The starting design was a 119-residue nanobody set against a DUF4440 domain-containing protein from Bacteroidota. It sat with CDR1 and CDR2 along an acidic helix of the target, while CDR3 reached from that helix to the neighbouring strands and the framework met the target's C-terminal tail. All structures and binding outcomes described here were computed, and none was measured.

Target sequence: MMEYTDLSPSLQAAMEKAENIAIEQLQSLRDFNPFILCGESLDKIERIQSRETDEMFEMAEEIIGEMDDSETTVLTYPDTIMLNDGTFHAIVCQIYNVDEDFGYSFGQIYRIDAGKINFLNKRVFLGEVRNLLVF

Starting nanobody: EVQLVESGGGLVQAGGSLRLSCAASGFFVSSNTMGWYRQAPGKQRVVVASILRKGYTKYPDSVKGRFTISRDNAKNTVYLQMNSLKPEDTAVYYCAKLARPGPGAPFHWGQGTQVTVSS

Computed backbone of the complex, before any changes:
């Protein structure tokens, strides 16, 4: 089972940047829409205006598939994850890099207790995914 | 039922050309990302071309400029034009309907067609 610390330092930093963007929106708006962190310096955000799973992935594939200026890209979206001890809210990050065979999906879990968002600072590996930057 | 049937493989001398075909059924090639992969003996299956729903194409550096993926939506068929073939291009070539880009989504593969490039 892959762990977050198995990612290279640069990929960990990219995922943290995407997570922080989502966290800021959660803290201010109590929600966030899917987005893609991209660009040569990971300084561009492409927003996806769909929460429907199939449509979100179709739009992400098209946006990322047309990119030629990114070595690393992070698709970030809200989801829920069922673990053995219950269902958690998650910031899901699917990270892609031109030098990797696969993309990797991690969920940073959080809870909402009495209207307060409590970040657990725990990432769950959700699996290998297709690397959208290269295929 | 999704089915992919490759054809057009064979024996060719280095510098030659082949055109592979992939007849698809059970889905529309125009509505899916399609790809060609290859697997040499003892190696992992690797991508050599992909074509997105809108028609954008991608290639690894090893085949860029030599291989061209295309499709004919009316025939529901995907092609791989392979030019300037080298012995290292020898492999079984597979057509693929690429997985939806989420965890646990399956690829669909054809049976493969052998391409052998002699010196």
């Amino acid at each position: 089972m892959m762990e977050y610390t198995d990612l290279s330092p640069s990929l960990q930093a990219a995922m943290e940047k995407a997570e922080n963007i989502a966290i800021e929106q959660l803290q201010s708006l109590r929600d966030f829409n899917p987005f893609i962190l991209c660009g040569e310096s990971l300084d561009k955000i492409e927003r996806i205006q769909s929460r429907e799973t199939d449509e979100m992935f179709e739009m992400a594939e098209e946006i990322i598939g047309e990119m030629d200026d990114s070595e690393t890209t992070v698709l970030t979206y809200p989801d829920t994850i069922m673990l053995n001890d219950g269902t958690f809210h998650a910031i899901v990050c699917q990270i892609y890099n031109v030098d990797e065979d696969f993309g990797y999906s991690f969920g940073q879990i959080y809870r909402i207790d009495a209207g307060k968002i409590n970040f657990l600072n725990k990432r769950v590996f959700l699996g290998e995914v297709r690397n959208l930057l290269v295929f | 039922e999704v089915q992919l049937v490759e054809s057009g493989g064979g024996l060719v001398q280095a510098g030659g050309s082949l055109r592979l075909s992939c007849a698809a059924s059970g889905f529309f090639v125009s509505s899916n990302t399609m790809g060609w992969y290859r697997q040499a003996p003892g190696k992992q299956r690797v991508v050599v071309a992909s074509i997105l729903r809108k028609g954008y194409t991608k290639y690894p550096d090893s085949v860029k400029g030599r291989f061209t993926i295309s499709r004919d939506n009316a025939k529901n068929t995907v092609y791989l034009q392979m030019n300037s073939l080298k012995p290292e291009d020898t492999a079984v070539y597979y057509c693929a309907k690429l997985a939806r880009p989420g965890p646990g989504a399956p690829f669909h593969w054809g049976q493969g067609t052998q391409v052998t490039v002699s010196s």

Numbering runs sequentially along each chain and follows no antibody scheme. The binder's Thr33 and Leu52 met Glu61 on the target helix, and its Arg53, Lys54 and Tyr56 lay against Glu58, Glu62 and Glu66, respectively. In CDR3, Arg100 formed a salt bridge with target Asp54, and Pro101 rested on target Phe57 and Leu132. The binder's Leu98, Ala99 and Phe107 gathered around target Arg130. Each candidate was built on the best design so far, the template, and compared with it.

## Candidate 1: P103N

For this binder, P103N was predicted to hinder binding. Pro103 in CDR3 had lain against Leu126 and Val129 on a target strand, and with asparagine there the nanobody could not be placed reliably. A polar amide is probably a poor match for those aliphatic side chains, and it also lacks proline's restraint on the loop. Proline stayed.

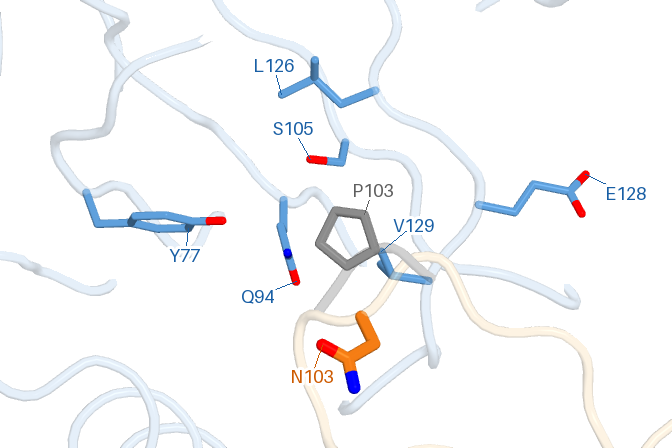
P103N near target Leu126 and Val129, with the old side chain in gray, the new one in orange and target residues in blue. Only one of the repeated predictions is pictured each time, with dashes for its possible hydrogen bonds; the description keeps to bonds found in a majority of the models.

## Candidate 2: A99L

Predicted affinity with A99L was compromised. Ala99 in CDR3 had used its backbone to hydrogen-bond to target Arg130, and the leucine variant gave no dependable binding geometry. A backbone bond requires close approach, so the larger side chain may simply have lacked room. The edit was dropped.

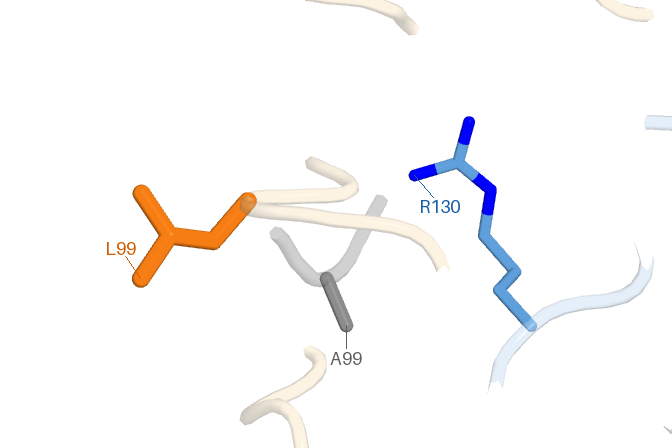
A99L beside target Arg130, with the variant superimposed on the template's pose.

## Candidate 3: L52F

Judged against the template, L52F conferred diminished binding in the model. Leu52 in CDR2 had leaned on target Glu61. With phenylalanine the placement of the binder became uncertain, so I can only suggest that a broad, rigid ring fitted the helix surface less well. The template kept its leucine.

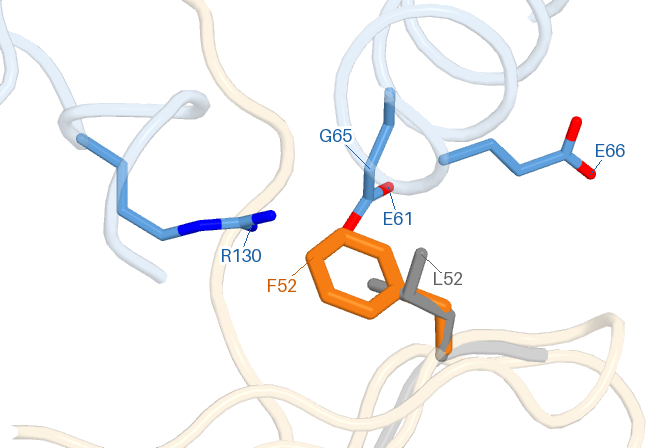
L52F with target Glu61, Gly65, Glu66 and Arg130.

## Candidate 4: R53K

With R53K engineered in, the target was expected to find the nanobody a looser partner. Arg53 in CDR2 had lain along target Glu58, and the lysine variant found no convincing pose. Both residues are positive, so charge alone was apparently insufficient, and arginine's reach or flat guanidinium group may have mattered. Arginine was retained.

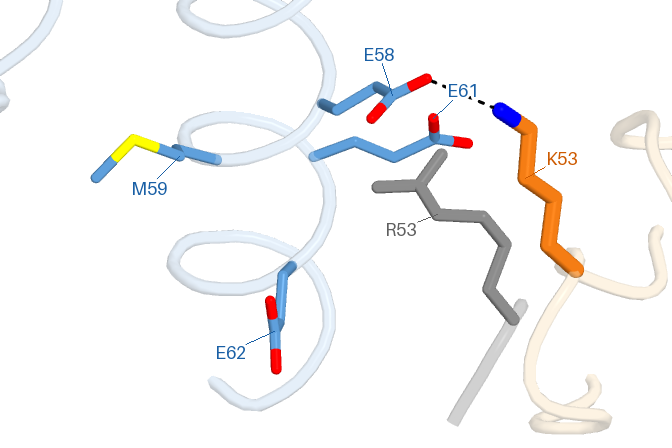
R53K with target Glu58, Met59, Glu61 and Glu62.

## Candidate 5: K58T

K58T hindered this binder's modelled binding. Lys58 in CDR2 had touched target Gly65 and hydrogen-bonded to the backbone of target Leu133, linking the helix to the tail. The threonine variant yielded no trustworthy complex, plausibly because so short a side chain could not span that gap. The starting design remained the template.

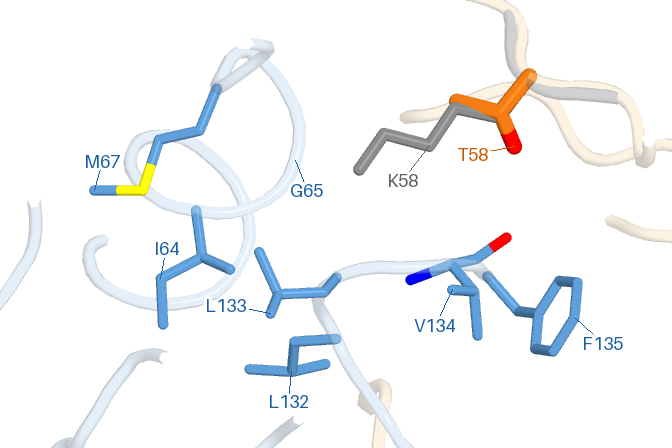
K58T overlaid on the template's pose, near target Gly65, Leu133, Val134 and Phe135.

## Candidate 6: G102R

Predicted affinity with G102R was greatly improved. Gly102 in CDR3 had only grazed target Phe57, Gln94 and Val129, whereas arginine lay against Phe57 and formed a salt bridge with target Asp54. Its long aliphatic stem and charged tip seem well suited to an aromatic ring next to a carboxylate.

The neighbours adjusted too. The binder's Arg100 left Asp54 for a salt bridge with target Glu58, its Pro103 gained contact with target Gly127, and its Lys58 no longer rested on target Gly65. The benefit probably came from filling an underused site and engaging more of the acidic helix. This candidate became the template.

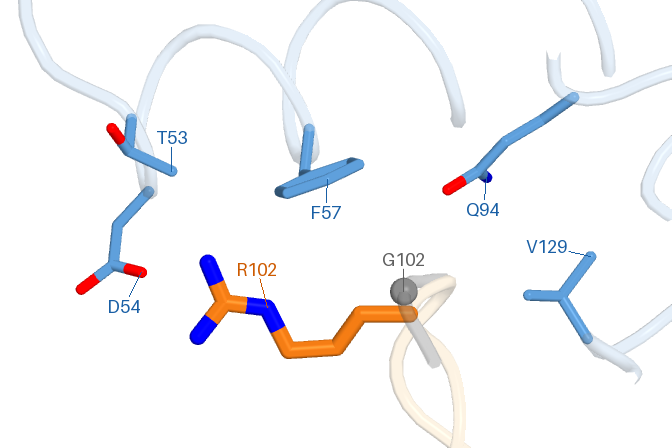
G102R with target Asp54, Phe57, Gln94 and Val129.

## Candidate 7: F107E

Against the new template, F107E conferred sharply diminished predicted binding. Phe107 in CDR3 had pressed against target Arg130, while glutamate kept no lasting contact with the target. One might have expected a salt bridge to the arginine, but none held. The position appears to need an aromatic surface, and added negative charge may also be unwelcome near so acidic a target. The edit was discarded.

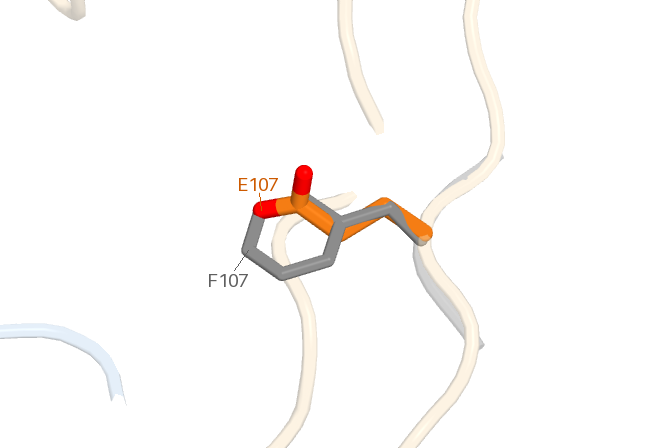
F107E with the template superimposed on the new pose and no target residue near enough to be drawn.

## Candidate 8: T57A

T57A made the nanobody a tighter predicted partner for the target. Neither threonine nor alanine at this CDR2 position touched the target consistently, so direct contacts did not explain the gain. The adjacent Lys58 did acquire a hydrogen bond to the backbone of target Val134, which suggests that the smaller residue let this stretch of the binder settle differently. T57A was carried forward alongside G102R.

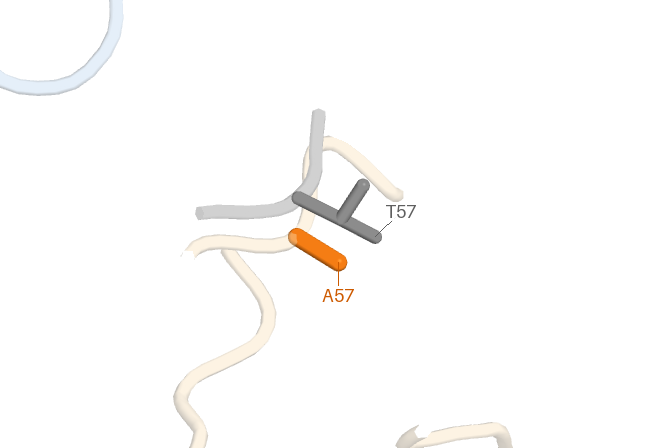
T57A, with no target residue close enough to appear.

## Candidate 9: K54S

For this binder, K54S was computed to help binding. In the template, Lys54 of CDR2 merely rested against target Glu62, without the salt bridge it had in the starting design. Serine hydrogen-bonded to target Glu62 and Glu66, and its backbone also bonded to Glu62. Short, well-directed hydrogen bonds were apparently worth more here than a flexible positive charge, even on an acidic helix. The edit joined the template.

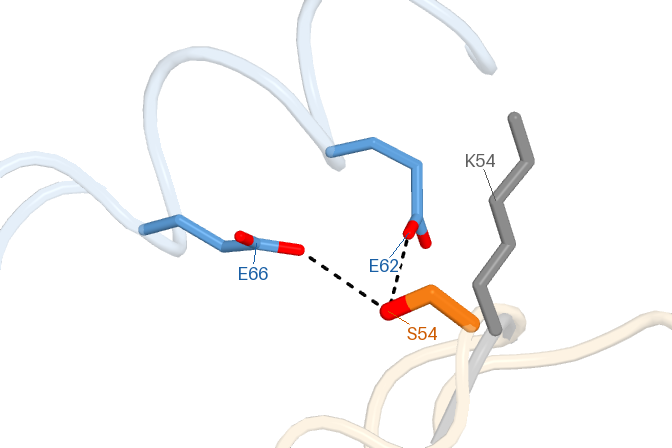
K54S with target Glu62 and Glu66.

## Candidate 10: P101S

Modelled affinity with P101S was severely compromised. Pro101 in CDR3 had nestled among target Phe57, Glu61 and Leu132, with its backbone bonded to target Gln94. Serine kept the Gln94 and Leu132 contacts and added hydrogen bonds to target Tyr96 and the Arg130 backbone, but gave up Phe57 and Glu61.

Elsewhere, binder Arg102 lost its salt bridge to target Asp54, although binder Arg53 gained one to Glu58 and binder Lys58 bonded to the Leu132 backbone. The new polar contacts evidently could not replace proline's nonpolar fit, or perhaps its role in aiming Arg102. Proline was kept.

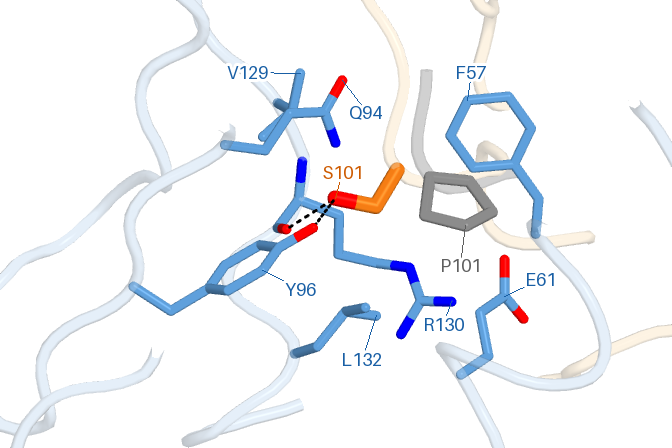
P101S among target Phe57, Glu61, Gln94, Tyr96, Arg130 and Leu132.

## Candidate 11: L52S

Relative to the template, L52S conferred diminished predicted binding. The binder's Leu52 by now covered target Glu62, Gly65 and Glu66, whereas serine only brushed Glu66. The backbones of binder Arg53 and Ser54 also lost their hydrogen bonds to Glu62. Since phenylalanine had also fared worse, a medium-sized aliphatic side chain seems to suit the shallow surface at Gly65. Leucine stayed.

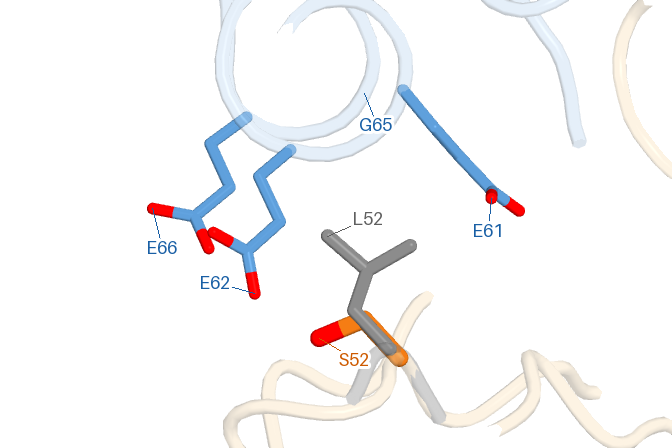
L52S facing target Glu61, Glu62, Gly65 and Glu66.

## Candidate 12: T33V

With T33V in place, the target was predicted to find the nanobody an essentially unchanged partner. Thr33 in CDR1 had hydrogen-bonded to target Glu61, and the similarly shaped valine sat against the same residue. That bond probably offered little net benefit over simple contact, as can happen when polar groups must shed water to pair. The template kept threonine.

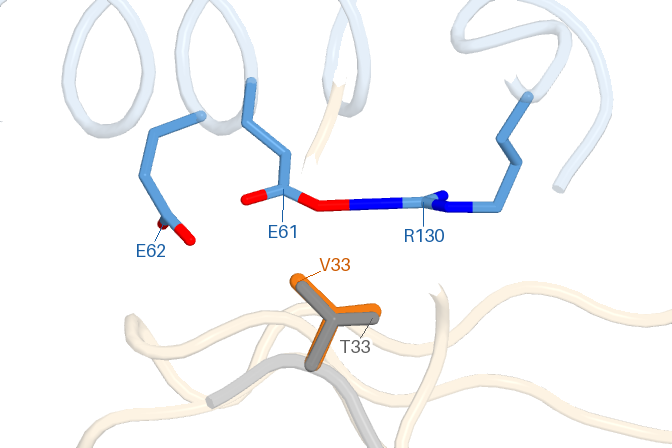
T33V with target Glu61, Glu62 and Arg130.

## Candidate 13: K58I

K58I was predicted to hinder binding severely. The binder's Lys58 had been hydrogen-bonding to the target backbone at Gly65, Leu133 and Val134 while lying against Phe135. With isoleucine, no reliable arrangement of the complex emerged. Like threonine before it, isoleucine is branched near the backbone and lacks the long-reaching ammonium group that these carbonyls seem to call for. The edit was not adopted.

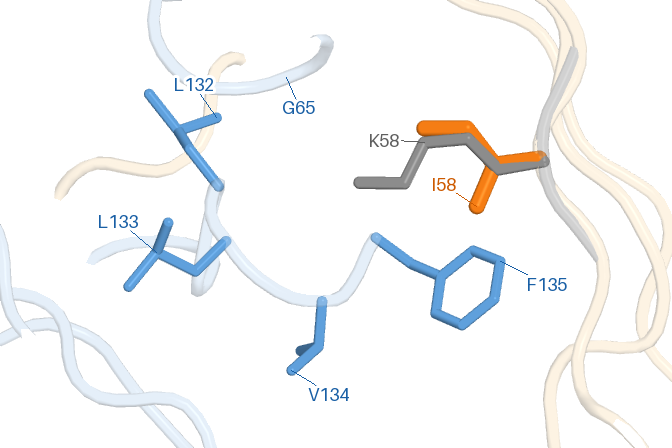
K58I superimposed on the template's pose, with target Gly65 and Leu132 through Phe135.

## Candidate 14: S50D

Computed affinity with S50D was compromised. Ser50 in CDR2 had made only glancing contact with target Phe135, and aspartate engaged it more fully. However, binder Lys58 lost its bonds to the backbone of target Leu133 and Val134, and binder Pro103 came away from target Gly127. The new carboxylate may have drawn the lysine away from the tail. Serine remained.

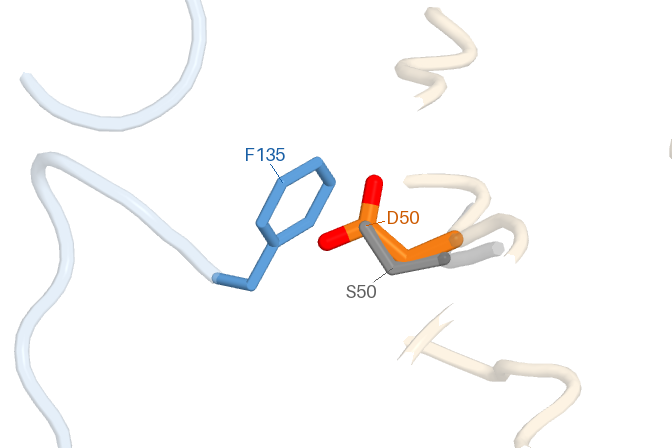
S50D beside target Phe135.

## Candidate 15: F107W

Judged against the template, F107W conferred no appreciable change in predicted binding. Tryptophan lay against target Arg130 as the binder's phenylalanine had. Set beside the glutamate result, this suggests that an aromatic face was what counted, possibly through a cation–π interaction, and that a larger ring added little. Phenylalanine was retained.

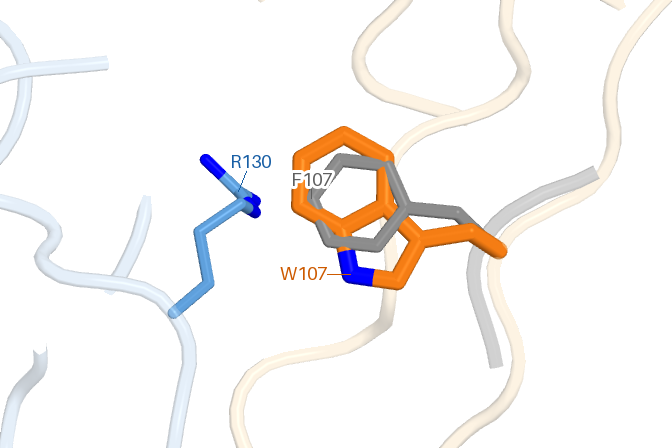
F107W beside target Arg130.

## Candidate 16: P103A

P103A left the target with a much looser partner in the model. The binder's Pro103 had spanned target Leu126, Gly127 and Val129, but alanine reached only Gly127. Framework Pro60 also lost touch with target Phe135, and a renewed salt bridge from binder Arg100 to target Asp54 did not compensate. As with asparagine, the likely cost was the ring's hydrophobic contact, its hold on the loop, or both. The edit was set aside.

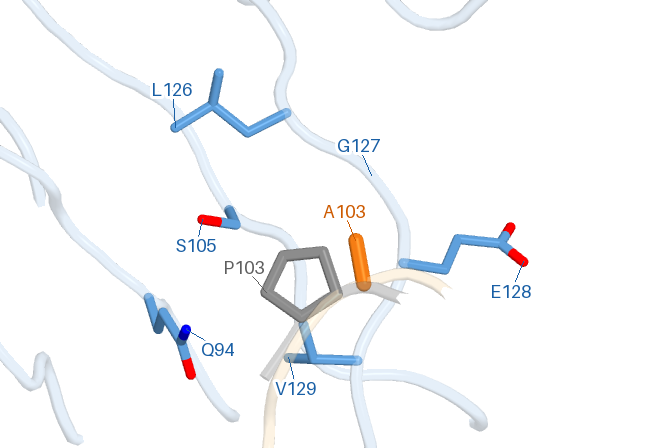
P103A with target Leu126, Gly127, Glu128 and Val129.

## The final design and what the target wants

The best design overall was candidate 9, carrying K54S/T57A/G102R. It was predicted to bind far better than the start, and its interface was modelled with confidence.

Final nanobody: EVQLVESGGGLVQAGGSLRLSCAASGFFVSSNTMGWYRQAPGKQRVVVASILRSGYAKYPDSVKGRFTISRDNAKNTVYLQMNSLKPEDTAVYYCAKLARPRPGAPFHWGQGTQVTVSS

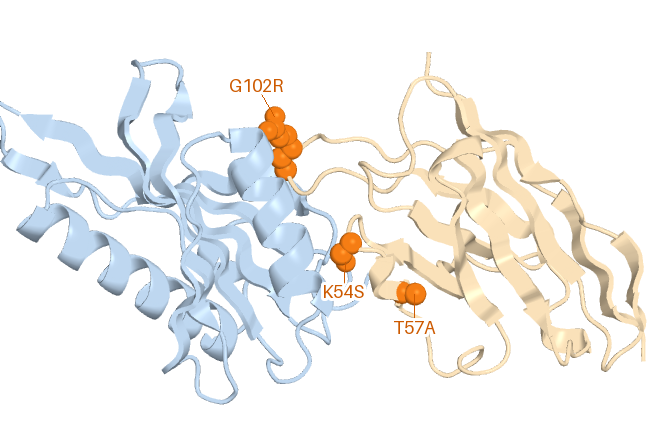
The whole final complex, with the target in pale blue, the binder in pale orange and the side chains changed by K54S/T57A/G102R as orange spheres.

Along the target's acidic helix, the predictions favor arginine at binder position 102 to engage Asp54 and Phe57, and arginine over lysine at 53, beside Glu58 and Glu62. They favor a small hydrogen-bonding serine at 54 and a leucine at 52 to cover target Gly65. At the target's tail they favor lysine at binder position 58, bonded to backbone carbonyls, with alanine preferred to threonine next door at 57.

In CDR3 they favor proline at 101, against target Phe57 and Leu132, and at 103, against target Leu126 and Val129. Binder position 107 calls for an aromatic ring against target Arg130, either phenylalanine or tryptophan, while position 33 accepts threonine or valine. The predictions argue against extra bulk at binder position 99, a larger or much smaller residue at 52, acidic side chains at 50 or 107, and giving up Lys58 or either of those prolines.